Editing an antibody Fv against a bacterial CheW-like domain

The target was a bacterial protein containing a CheW-like domain, and the sequence used may be just one domain of it. The binding site combined strands and loops, with exposed hydrophobic side chains bordered by charged ones. Structures and outcomes alike were computed, so every effect on binding reflects a model's assessment of the interface rather than a measurement.

Target sequence: MDAHDQHVALCINNEGYPVSLELRKVYEILPDEEAGRLGQIRIVDESGEDYLYPQDFFEVISLPRKVGETTFRTSKAG

Starting Fv: VH: EVKLVESGGGLVQPGGSLKLSCATSGFTFSDYVMYWVRQNSEKRLEWVAFIEPDDGEPFYADIVKGRFTISRDNAKNTLYLQMSRLKSEDTAMYYCTRDLIKRGTIYLYDLGMDDWGQGTLVTVSA VL: DIQMTQTTSSLSASLGDRVTISCRASQDISNYLNWYQQKPDGTVKLLIFYAKLLASGVPSRFSGSGSGTDYSLTISNLEQEDIATYFCQQMYTEAPTFGGGTKLEIL

Modelled complex:
Amino acid sequence: MDAHDQHVALCINNEGYPVSLELRKVYEILPDEEAGRLGQIRIVDESGEDYLYPQDFFEVISLPRKVGETTFRTSKAG
Amino acid sequence: EVKLVESGGGLVQPGGSLKLSCATSGFTFSDYVMYWVRQNSEKRLEWVAFIEPDDGEPFYADIVKGRFTISRDNAKNTLYLQMSRLKSEDTAMYYCTRDLIKRGTIYLYDLGMDDWGQGTLVTVSA
Amino acid sequence: DIQMTQTTSSLSASLGDRVTISCRASQDISNYLNWYQQKPDGTVKLLIFYAKLLASGVPSRFSGSGSGTDYSLTISNLEQEDIATYFCQQMYTEAPTFGGGTKLEIL
């Protein structure tokens, strides 16, 4: 079920966080049930730790389904 | 500022070979997927090949598999396309372009081709 | 391969007009749809990616819309510099494909 609902966050604004976020980089989204109510999104940033950021700093991108389709490539840093 | 400059095009006979280069500057070359795209005389754009960041895996359009080789030299910030067994239908303007998305902790390729060079013309004619 | 169709090959409009260019994919591409502008001198520029997101430095009078198989590029308040050919492109698969282009002329 959850394997087909993968989403990532493309950074489109990093004002105030120029070290933690880089424009036009993609970050992992972690579940946080209360963040949405506060206009926030939980992101694993450049530090490797997760924090809450304004959700309008990001565009949420749906990853293509792998089953029966050509996949986009993703990889972890390092 | 991002720069991409293609070179190595020219006139070649069918069955011949050419090696194209794309010199880049203004970005961390090794962190980006790089593409070759061509445009024929009818103005149709066609993807040719791409290569993943670092010493990454190459990918080819079916019509060039086995004849073309994409490679990168990250120390020289240069992308290459070795073309062999050229055919008249390979006649086109060849563009070098980079992926929109920079490699990070998680990176998604293939969201767009953000910066394009000026192109280098390859003409395959008897 | 996914076929990308731009049924309108050329379009004429006046300065200040609003124009819409259509693009259809042969299958659902889940918003992995880009728009490019090619000026008469051959220069190519990314305008829109992921169906609706503006590329860096692109004026807000350009906008993208659509989903699934049907997508559109809208240019509002048409300016002289918008004389160009516009290409859609899918990047849903590892084999990107382009539409045939729509040439825009200003009357």
């Amino acid at each position: 079920m959850d394997a087909h609902d993968q989403h990532v966050a493309l950074c489109i604004n990093n004002e105030g966080y120029p070290v933690s976020l880089e424009l036009r980089k993609v970050y992992e989204i972690l579940p946080d049930e209360e963040a949405g109510r506060l206009g926030q999104i939980r992101i694993v940033d450049e530090s490797g730790e997760d924090y809450l950021y304004p959700q309008d700093f990001f565009e949420v991108i749906s990853l293509p389904r792998k089953v029966g389709e050509t996949t986009f490539r993703t990889s972890k840093a390092g | 500022e991002v720069k991409l400059v293609e070179s190595g095009g020219g006139l070649v006979q069918p069955g011949g070979s050419l090696k194209l280069s794309c010199a880049t500057s203004g970005f961390t070359f090794s962190d980006y997927v790089m593409y070759w795209v061509r445009q024929n005389s009818e103005k149709r754009l066609e993807w040719v090949a791409f290569i993943e960041p670092d010493d990454g895996e190459p990918f080819y359009a079916d019509i060039v598999k086995g004849r073309f080789t994409i490679s990168r030299d990250n120390a020289k910030n240069t992308l290459y396309l070795q073309m062999s067994r050229l055919k008249s239908e390979d006649t086109a303007m060849y563009y070098c372009t980079r992926d929109l998305i920079k490699r990070g902790t998680i990176y998604l390729y293939d969201l767009g081709m953000d910066d394009w060079g000026q192109g280098t013309l390859v003409t395959v004619s008897a | 391969d996914i076929q990308m169709t731009q049924t309108t090959s050329s379009l004429s409009a006046s300065l200040g007009d609003r124009v819409t260019i259509s693009c259809r994919a042969s299958q659902d591409i889940s918003n992995y749809l880009n728009w490019y502008q090619q000026k008469p001198d051959g220069t190519v520029k990314l305008l829109i990616f992921y169906a609706k997101l503006l590329a860096s430095g692109v004026p807000s009078r350009f906008s993208g819309s659509g989903s699934g198989t049907d997508y559109s590029l809208t240019i509002s308040n048409l300016e002289q510099e918008d004389i160009a050919t516009y290409f859609c492109q899918q990047m849903y698969t590892e084999a990107p494909t382009f539409g045939g282009g729509t040439k825009l002329e200003i009357l």

Antibody residues are marked HC (heavy chain) or LC (light chain), and unmarked residues belong to the target. Numbering runs sequentially along each chain. At the start, HC CDR3 reached V26, I61, L63, F72 and R73, while the LC lay along E59 to P64. Each variant was built on and compared with the template, the best design so far.

The first edit, LC Y92→W, replaced a CDR3 tyrosine resting against P64. Computed binding stayed about level. The larger ring reached L63 as well, but HC L108 lost F72, so the gain may have been offset.

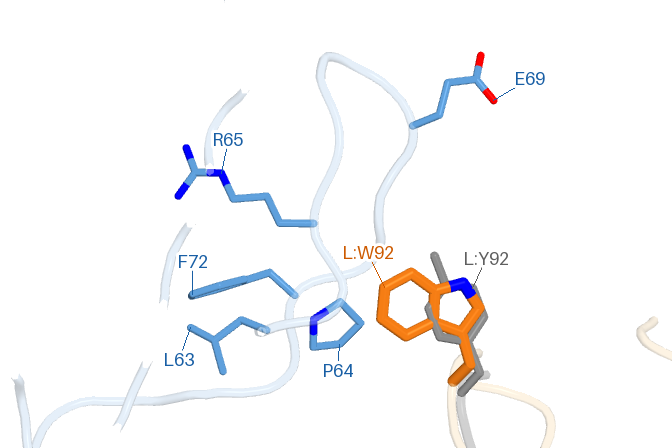
LC Y92→W near L63, P64 and F72, with the old side chain gray, the new one orange and target residues blue. These views use one predicted model apiece and draw its polar contacts as dashes; the text goes by what most predictions agree on, which may be fewer bonds.

HC T105→N changed a CDR3 threonine that only grazed S75, K76 and A77. The variant ranked about the same. Asparagine hydrogen-bonded to S75 through its backbone, which apparently added little.

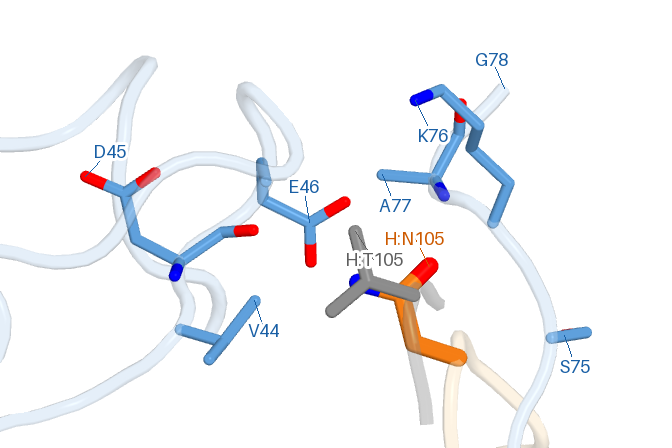
HC T105→N near S75, K76 and A77.

LC F49→Y/Y92→Q altered a framework ring against L10 and the tyrosine against P64. The pair was predicted to be tolerated. Both new, more polar residues made only faint contact, suggesting that neither original contact was essential.

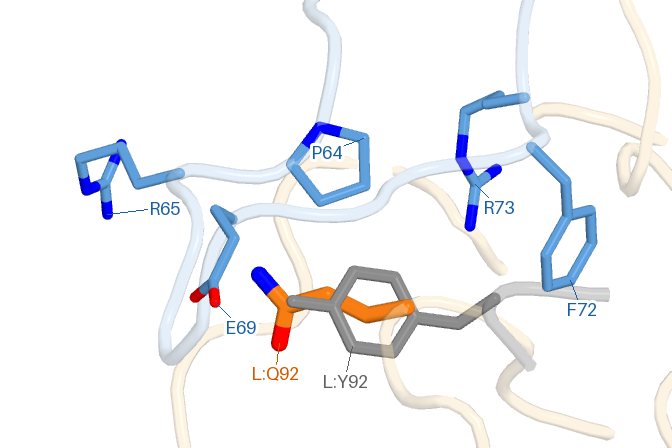
LC Y92→Q near P64, F72 and R73.

HC Y107→F removed the hydroxyl from a CDR3 tyrosine lying against S75. Predicted affinity hardly moved. Phenylalanine gave up that contact and formed a backbone hydrogen bond with R73, perhaps an even trade.

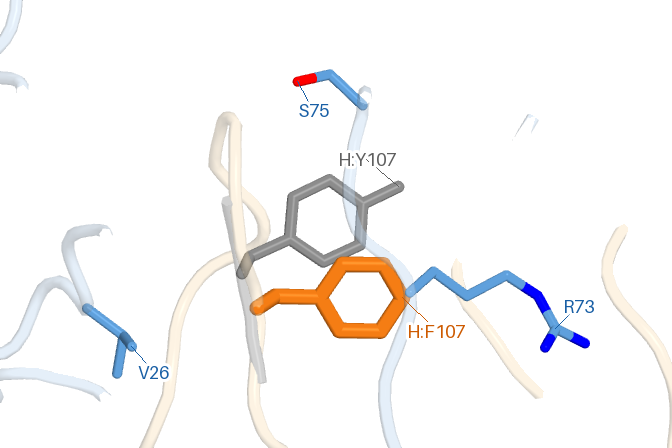
HC Y107→F near V26, R73 and S75.

HC Y107→S took away the ring beside S75 altogether. This too was neutral by the score. Serine merely brushed R73, so the ring seemed dispensable in this template.

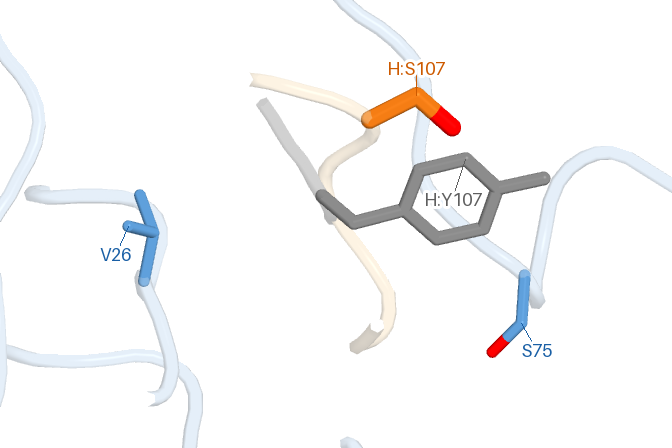
HC Y107→S near V26 and S75.

LC Y32→F/Y92→F removed two hydroxyls. In CDR1, LC Y32 had hydrogen-bonded to the S62 backbone and touched P64 and F72, while LC Y92 touched P64. Computed binding went up, and this variant became the template. LC F32 lost the hydrogen bond but contacted I61, L63, P64 and F72, and LC F92 added T70. HC CDR3 also resettled: HC R103 and HC T105 formed backbone hydrogen bonds with V26, and HC K102 lost its salt bridge to E22. Less polar rings plausibly suited this hydrophobic patch, though neither edit was tested alone.

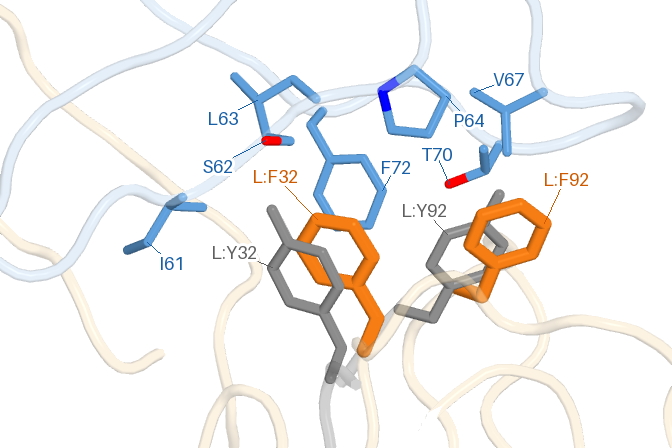
LC Y32→F/Y92→F near I61, S62, L63, P64, T70 and F72.

HC T105→N/F92 edits spanned both chains in the next variant, HC T105→N/LC F92→L. The threonine now made backbone hydrogen bonds with V26 and A77 and lay against Y27, V44 and D45, while the phenylalanine touched P64 and T70. The ranking was essentially unchanged. Asparagine made little contact, and leucine kept P64. The returning salt bridge between HC K102 and E22 may have compensated.

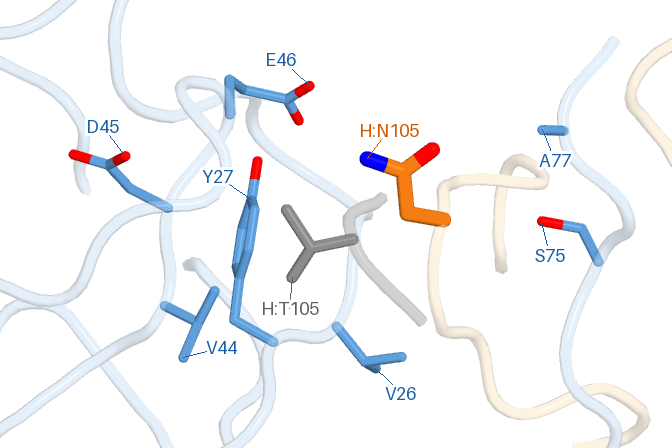
HC T105→N near V26, Y27, V44, S75 and A77.

LC E94→T replaced a CDR3 glutamate only loosely touching E69 and T71. The edit was predicted to be tolerated. Threonine met T71 and formed a backbone hydrogen bond with E69, but these peripheral contacts seemed to count for little.

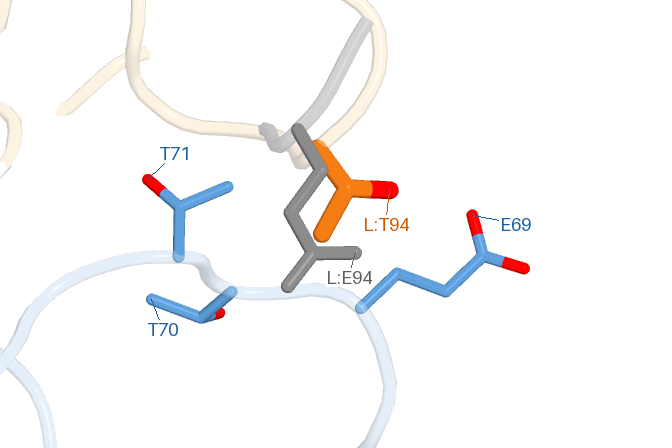
LC E94→T near E69, T70 and T71.

HC Y107→F was tried again on this template, where the tyrosine had a backbone hydrogen bond with S75 and leaned on A77. Predicted affinity decreased. Phenylalanine lost both, and HC R103 and HC T105 lost their backbone bonds to V26. An edit that had been neutral could thus become costly in a new background.

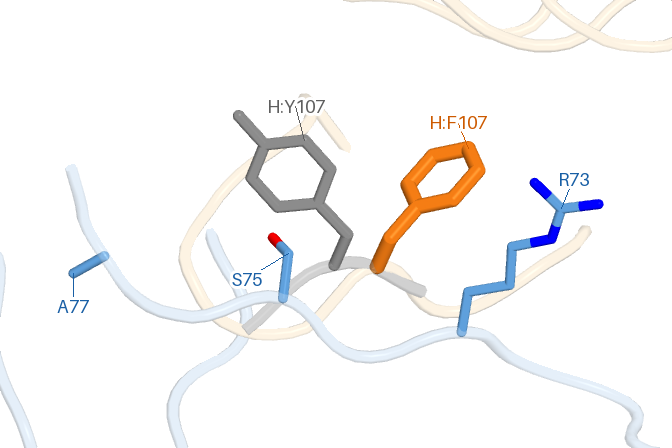
HC Y107→F near R73, S75 and A77.

HC Y107→N put a small polar residue at the same spot beside S75 and A77. It ranked about level with the template. Asparagine also made little contact, and the same bonds to V26 disappeared, so their loss alone cannot account for the phenylalanine result. The contacts left the difference unexplained.

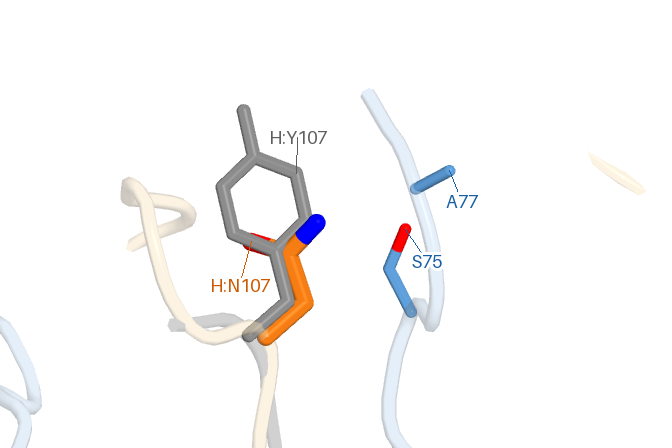
HC Y107→N near S75 and A77.

HC R103→E/L108→I reversed the charge of a CDR3 residue backbone-bonded to V26 and reshaped a leucine touching V8, I61 and L63. Computed binding held steady. Glutamate kept the backbone bond, which requires no particular charge, and isoleucine kept the hydrophobic contacts and added V26. Each apparently did its predecessor's job.

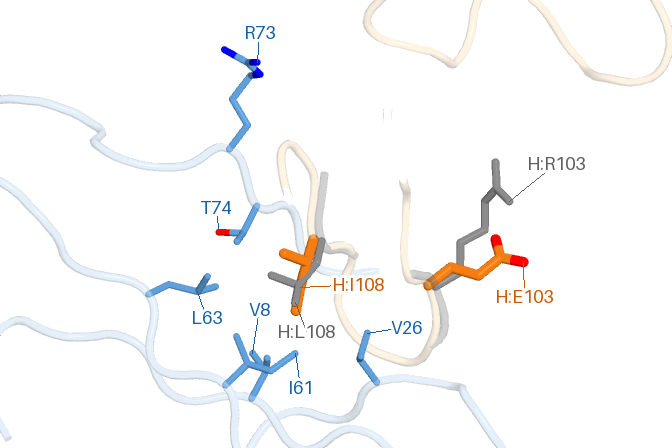
HC R103→E/L108→I near V8, V26, I61 and L63.

LC Y50→I/E94→D changed a CDR2 tyrosine that lay against I61 and hydrogen-bonded to the S62 backbone, along with the glutamate near E69 and T71. The variant was inferior by the score. Aspartate gained a hydrogen bond to T71, but isoleucine lost the one to S62, and HC L108 and LC F32 came away from I61. This pair alone could not show which edit was responsible.

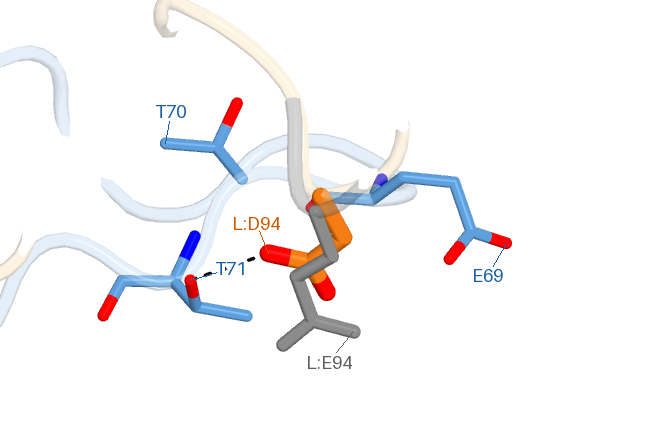
LC E94→D near E69, T70 and T71.

LC Y50→F kept the ring against I61 and removed the hydroxyl bonded to S62. It ranked worse. Phenylalanine still touched I61 and added E59, which pointed to the missing hydrogen bond as the cost.

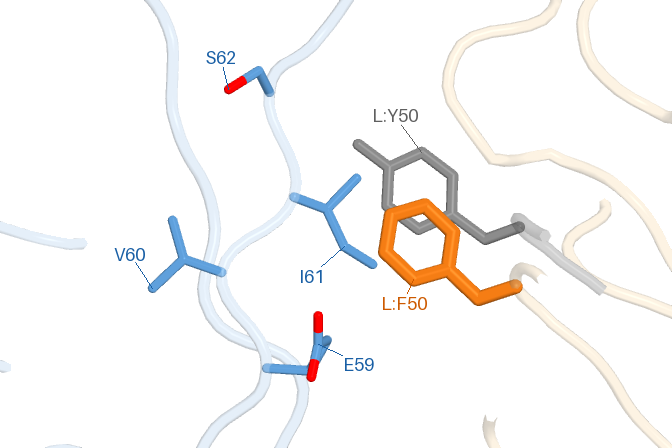
LC Y50→F near E59, I61 and S62.

LC Y50→I, now on its own, replaced that tyrosine at I61 and S62 with a branched aliphatic residue. Computed binding went down. The S62 bond was gone, and HC L108 and LC F32 again lost I61. This edit was therefore enough to lower the ranking without the aspartate, and both substitutions here implicated the hydroxyl.

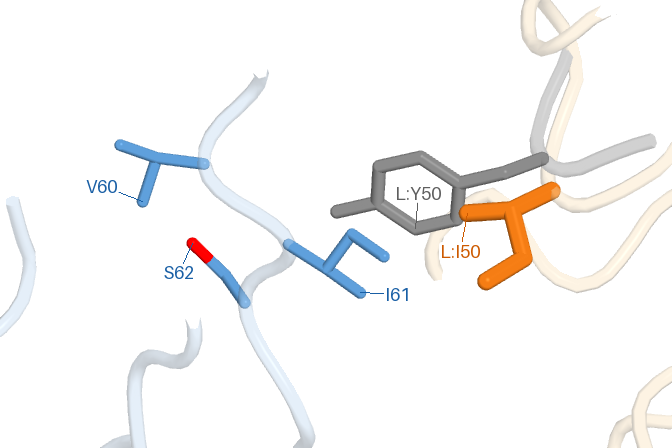
LC Y50→I near V60, I61 and S62.

HC D110→A removed a CDR3 aspartate that touched F72 and formed a salt bridge with R73. Predicted affinity was about unchanged. Alanine scarcely reached R73, and the Fv shifted, trading backbone bonds at V26 for contacts with R24 and L10. That rearrangement may have masked any value of the salt bridge.

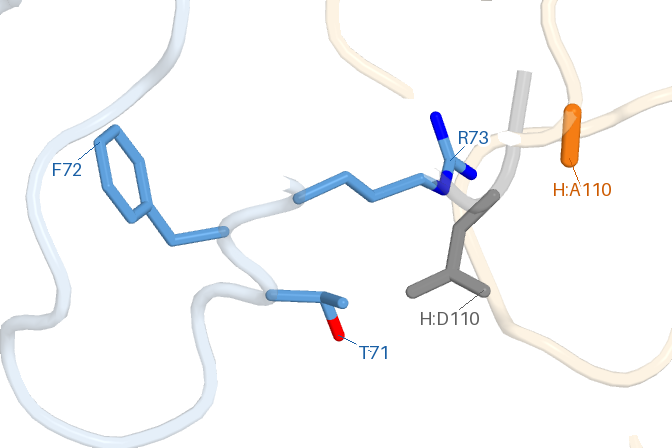
HC D110→A near T71, F72 and R73.

HC K102→L replaced a CDR3 lysine that touched L10 and V26 and sat close to the positively charged R24. Predicted affinity increased, and the edit was carried into the template. Leucine kept only the V26 contact, and HC I106 lost some packing. The benefit probably came from removing charge repulsion while keeping a nonpolar chain beside V26.

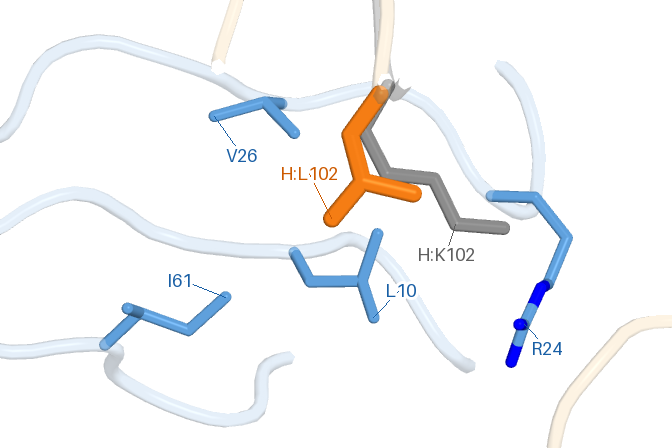
HC K102→L near L10, R24 and V26.

LC F32→V shrank the ring lying against L63 and P64. The edit was predicted to be damaging. Valine hardly reached L63, the Fv moved, and HC CDR3 lost several contacts with V26. A large side chain here probably helped hold the whole interface in place.

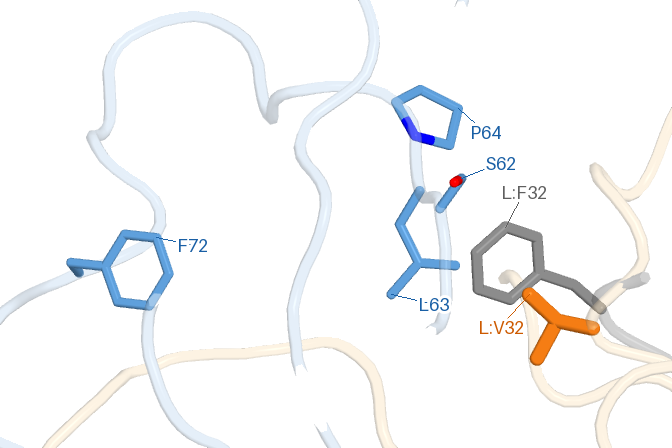
LC F32→V near L63, P64 and F72.

HC T105→P changed the threonine that touched Y27 and made backbone hydrogen bonds with V26 and A77. The variant was superior by the score and became the template. Proline, which has no backbone NH, lost the V26 bond but kept the Y27 contact and the A77 bond, while HC I106 regained V26 and Y27. Its ring may have held the loop in a fitting shape, something the neutral asparagine could not offer.

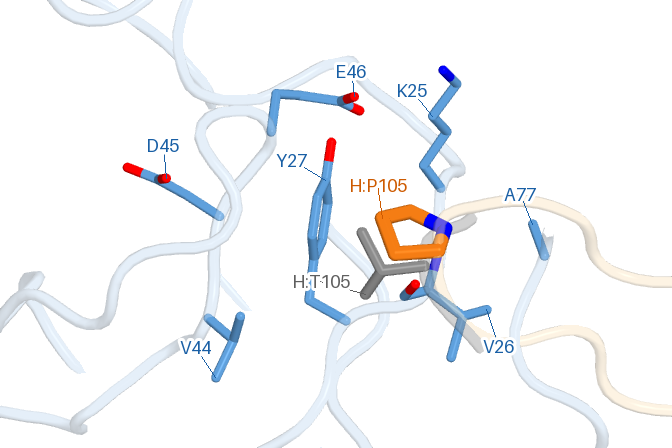
HC T105→P near V26, Y27 and A77.

That variant was the best overall, carrying HC K102→L/T105→P and LC Y32→F/Y92→F. It ranked far better than the start, although its predicted interface was only moderately confident.

Final Fv: VH: EVKLVESGGGLVQPGGSLKLSCATSGFTFSDYVMYWVRQNSEKRLEWVAFIEPDDGEPFYADIVKGRFTISRDNAKNTLYLQMSRLKSEDTAMYYCTRDLILRGPIYLYDLGMDDWGQGTLVTVSA VL: DIQMTQTTSSLSASLGDRVTISCRASQDISNFLNWYQQKPDGTVKLLIFYAKLLASGVPSRFSGSGSGTDYSLTISNLEQEDIATYFCQQMFTEAPTFGGGTKLEIL

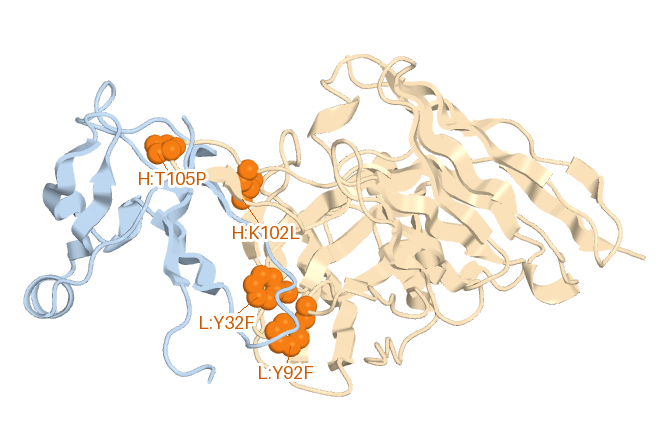
The final complex, with the target pale blue, the Fv pale orange and side chains that differ from the start as orange spheres.

The predictions favored a binder that paired backbone with backbone and covered the hydrophobic patch. HC CDR3 supplied the pairing, with HC R103 and HC I106 bonded to V26, and HC P105, HC Y107 and HC Y109 bonded to A77, S75 and R73, respectively. The preferred side chains were a nonpolar one at HC 102 beside V26, proline at HC 105 beside Y27, and a branched hydrophobic one at HC 108 against V8 and I61. On the LC, the predictions favored a large ring at position 32 over L63, P64 and F72, and tyrosine at position 50 to bond with the S62 backbone. LC 92 and LC 94 were more permissive. They argued against a positive charge at HC 102 near R24, a small residue at LC 32, losing the LC Y50 hydroxyl, and phenylalanine at HC 107 once the loop had paired with V26.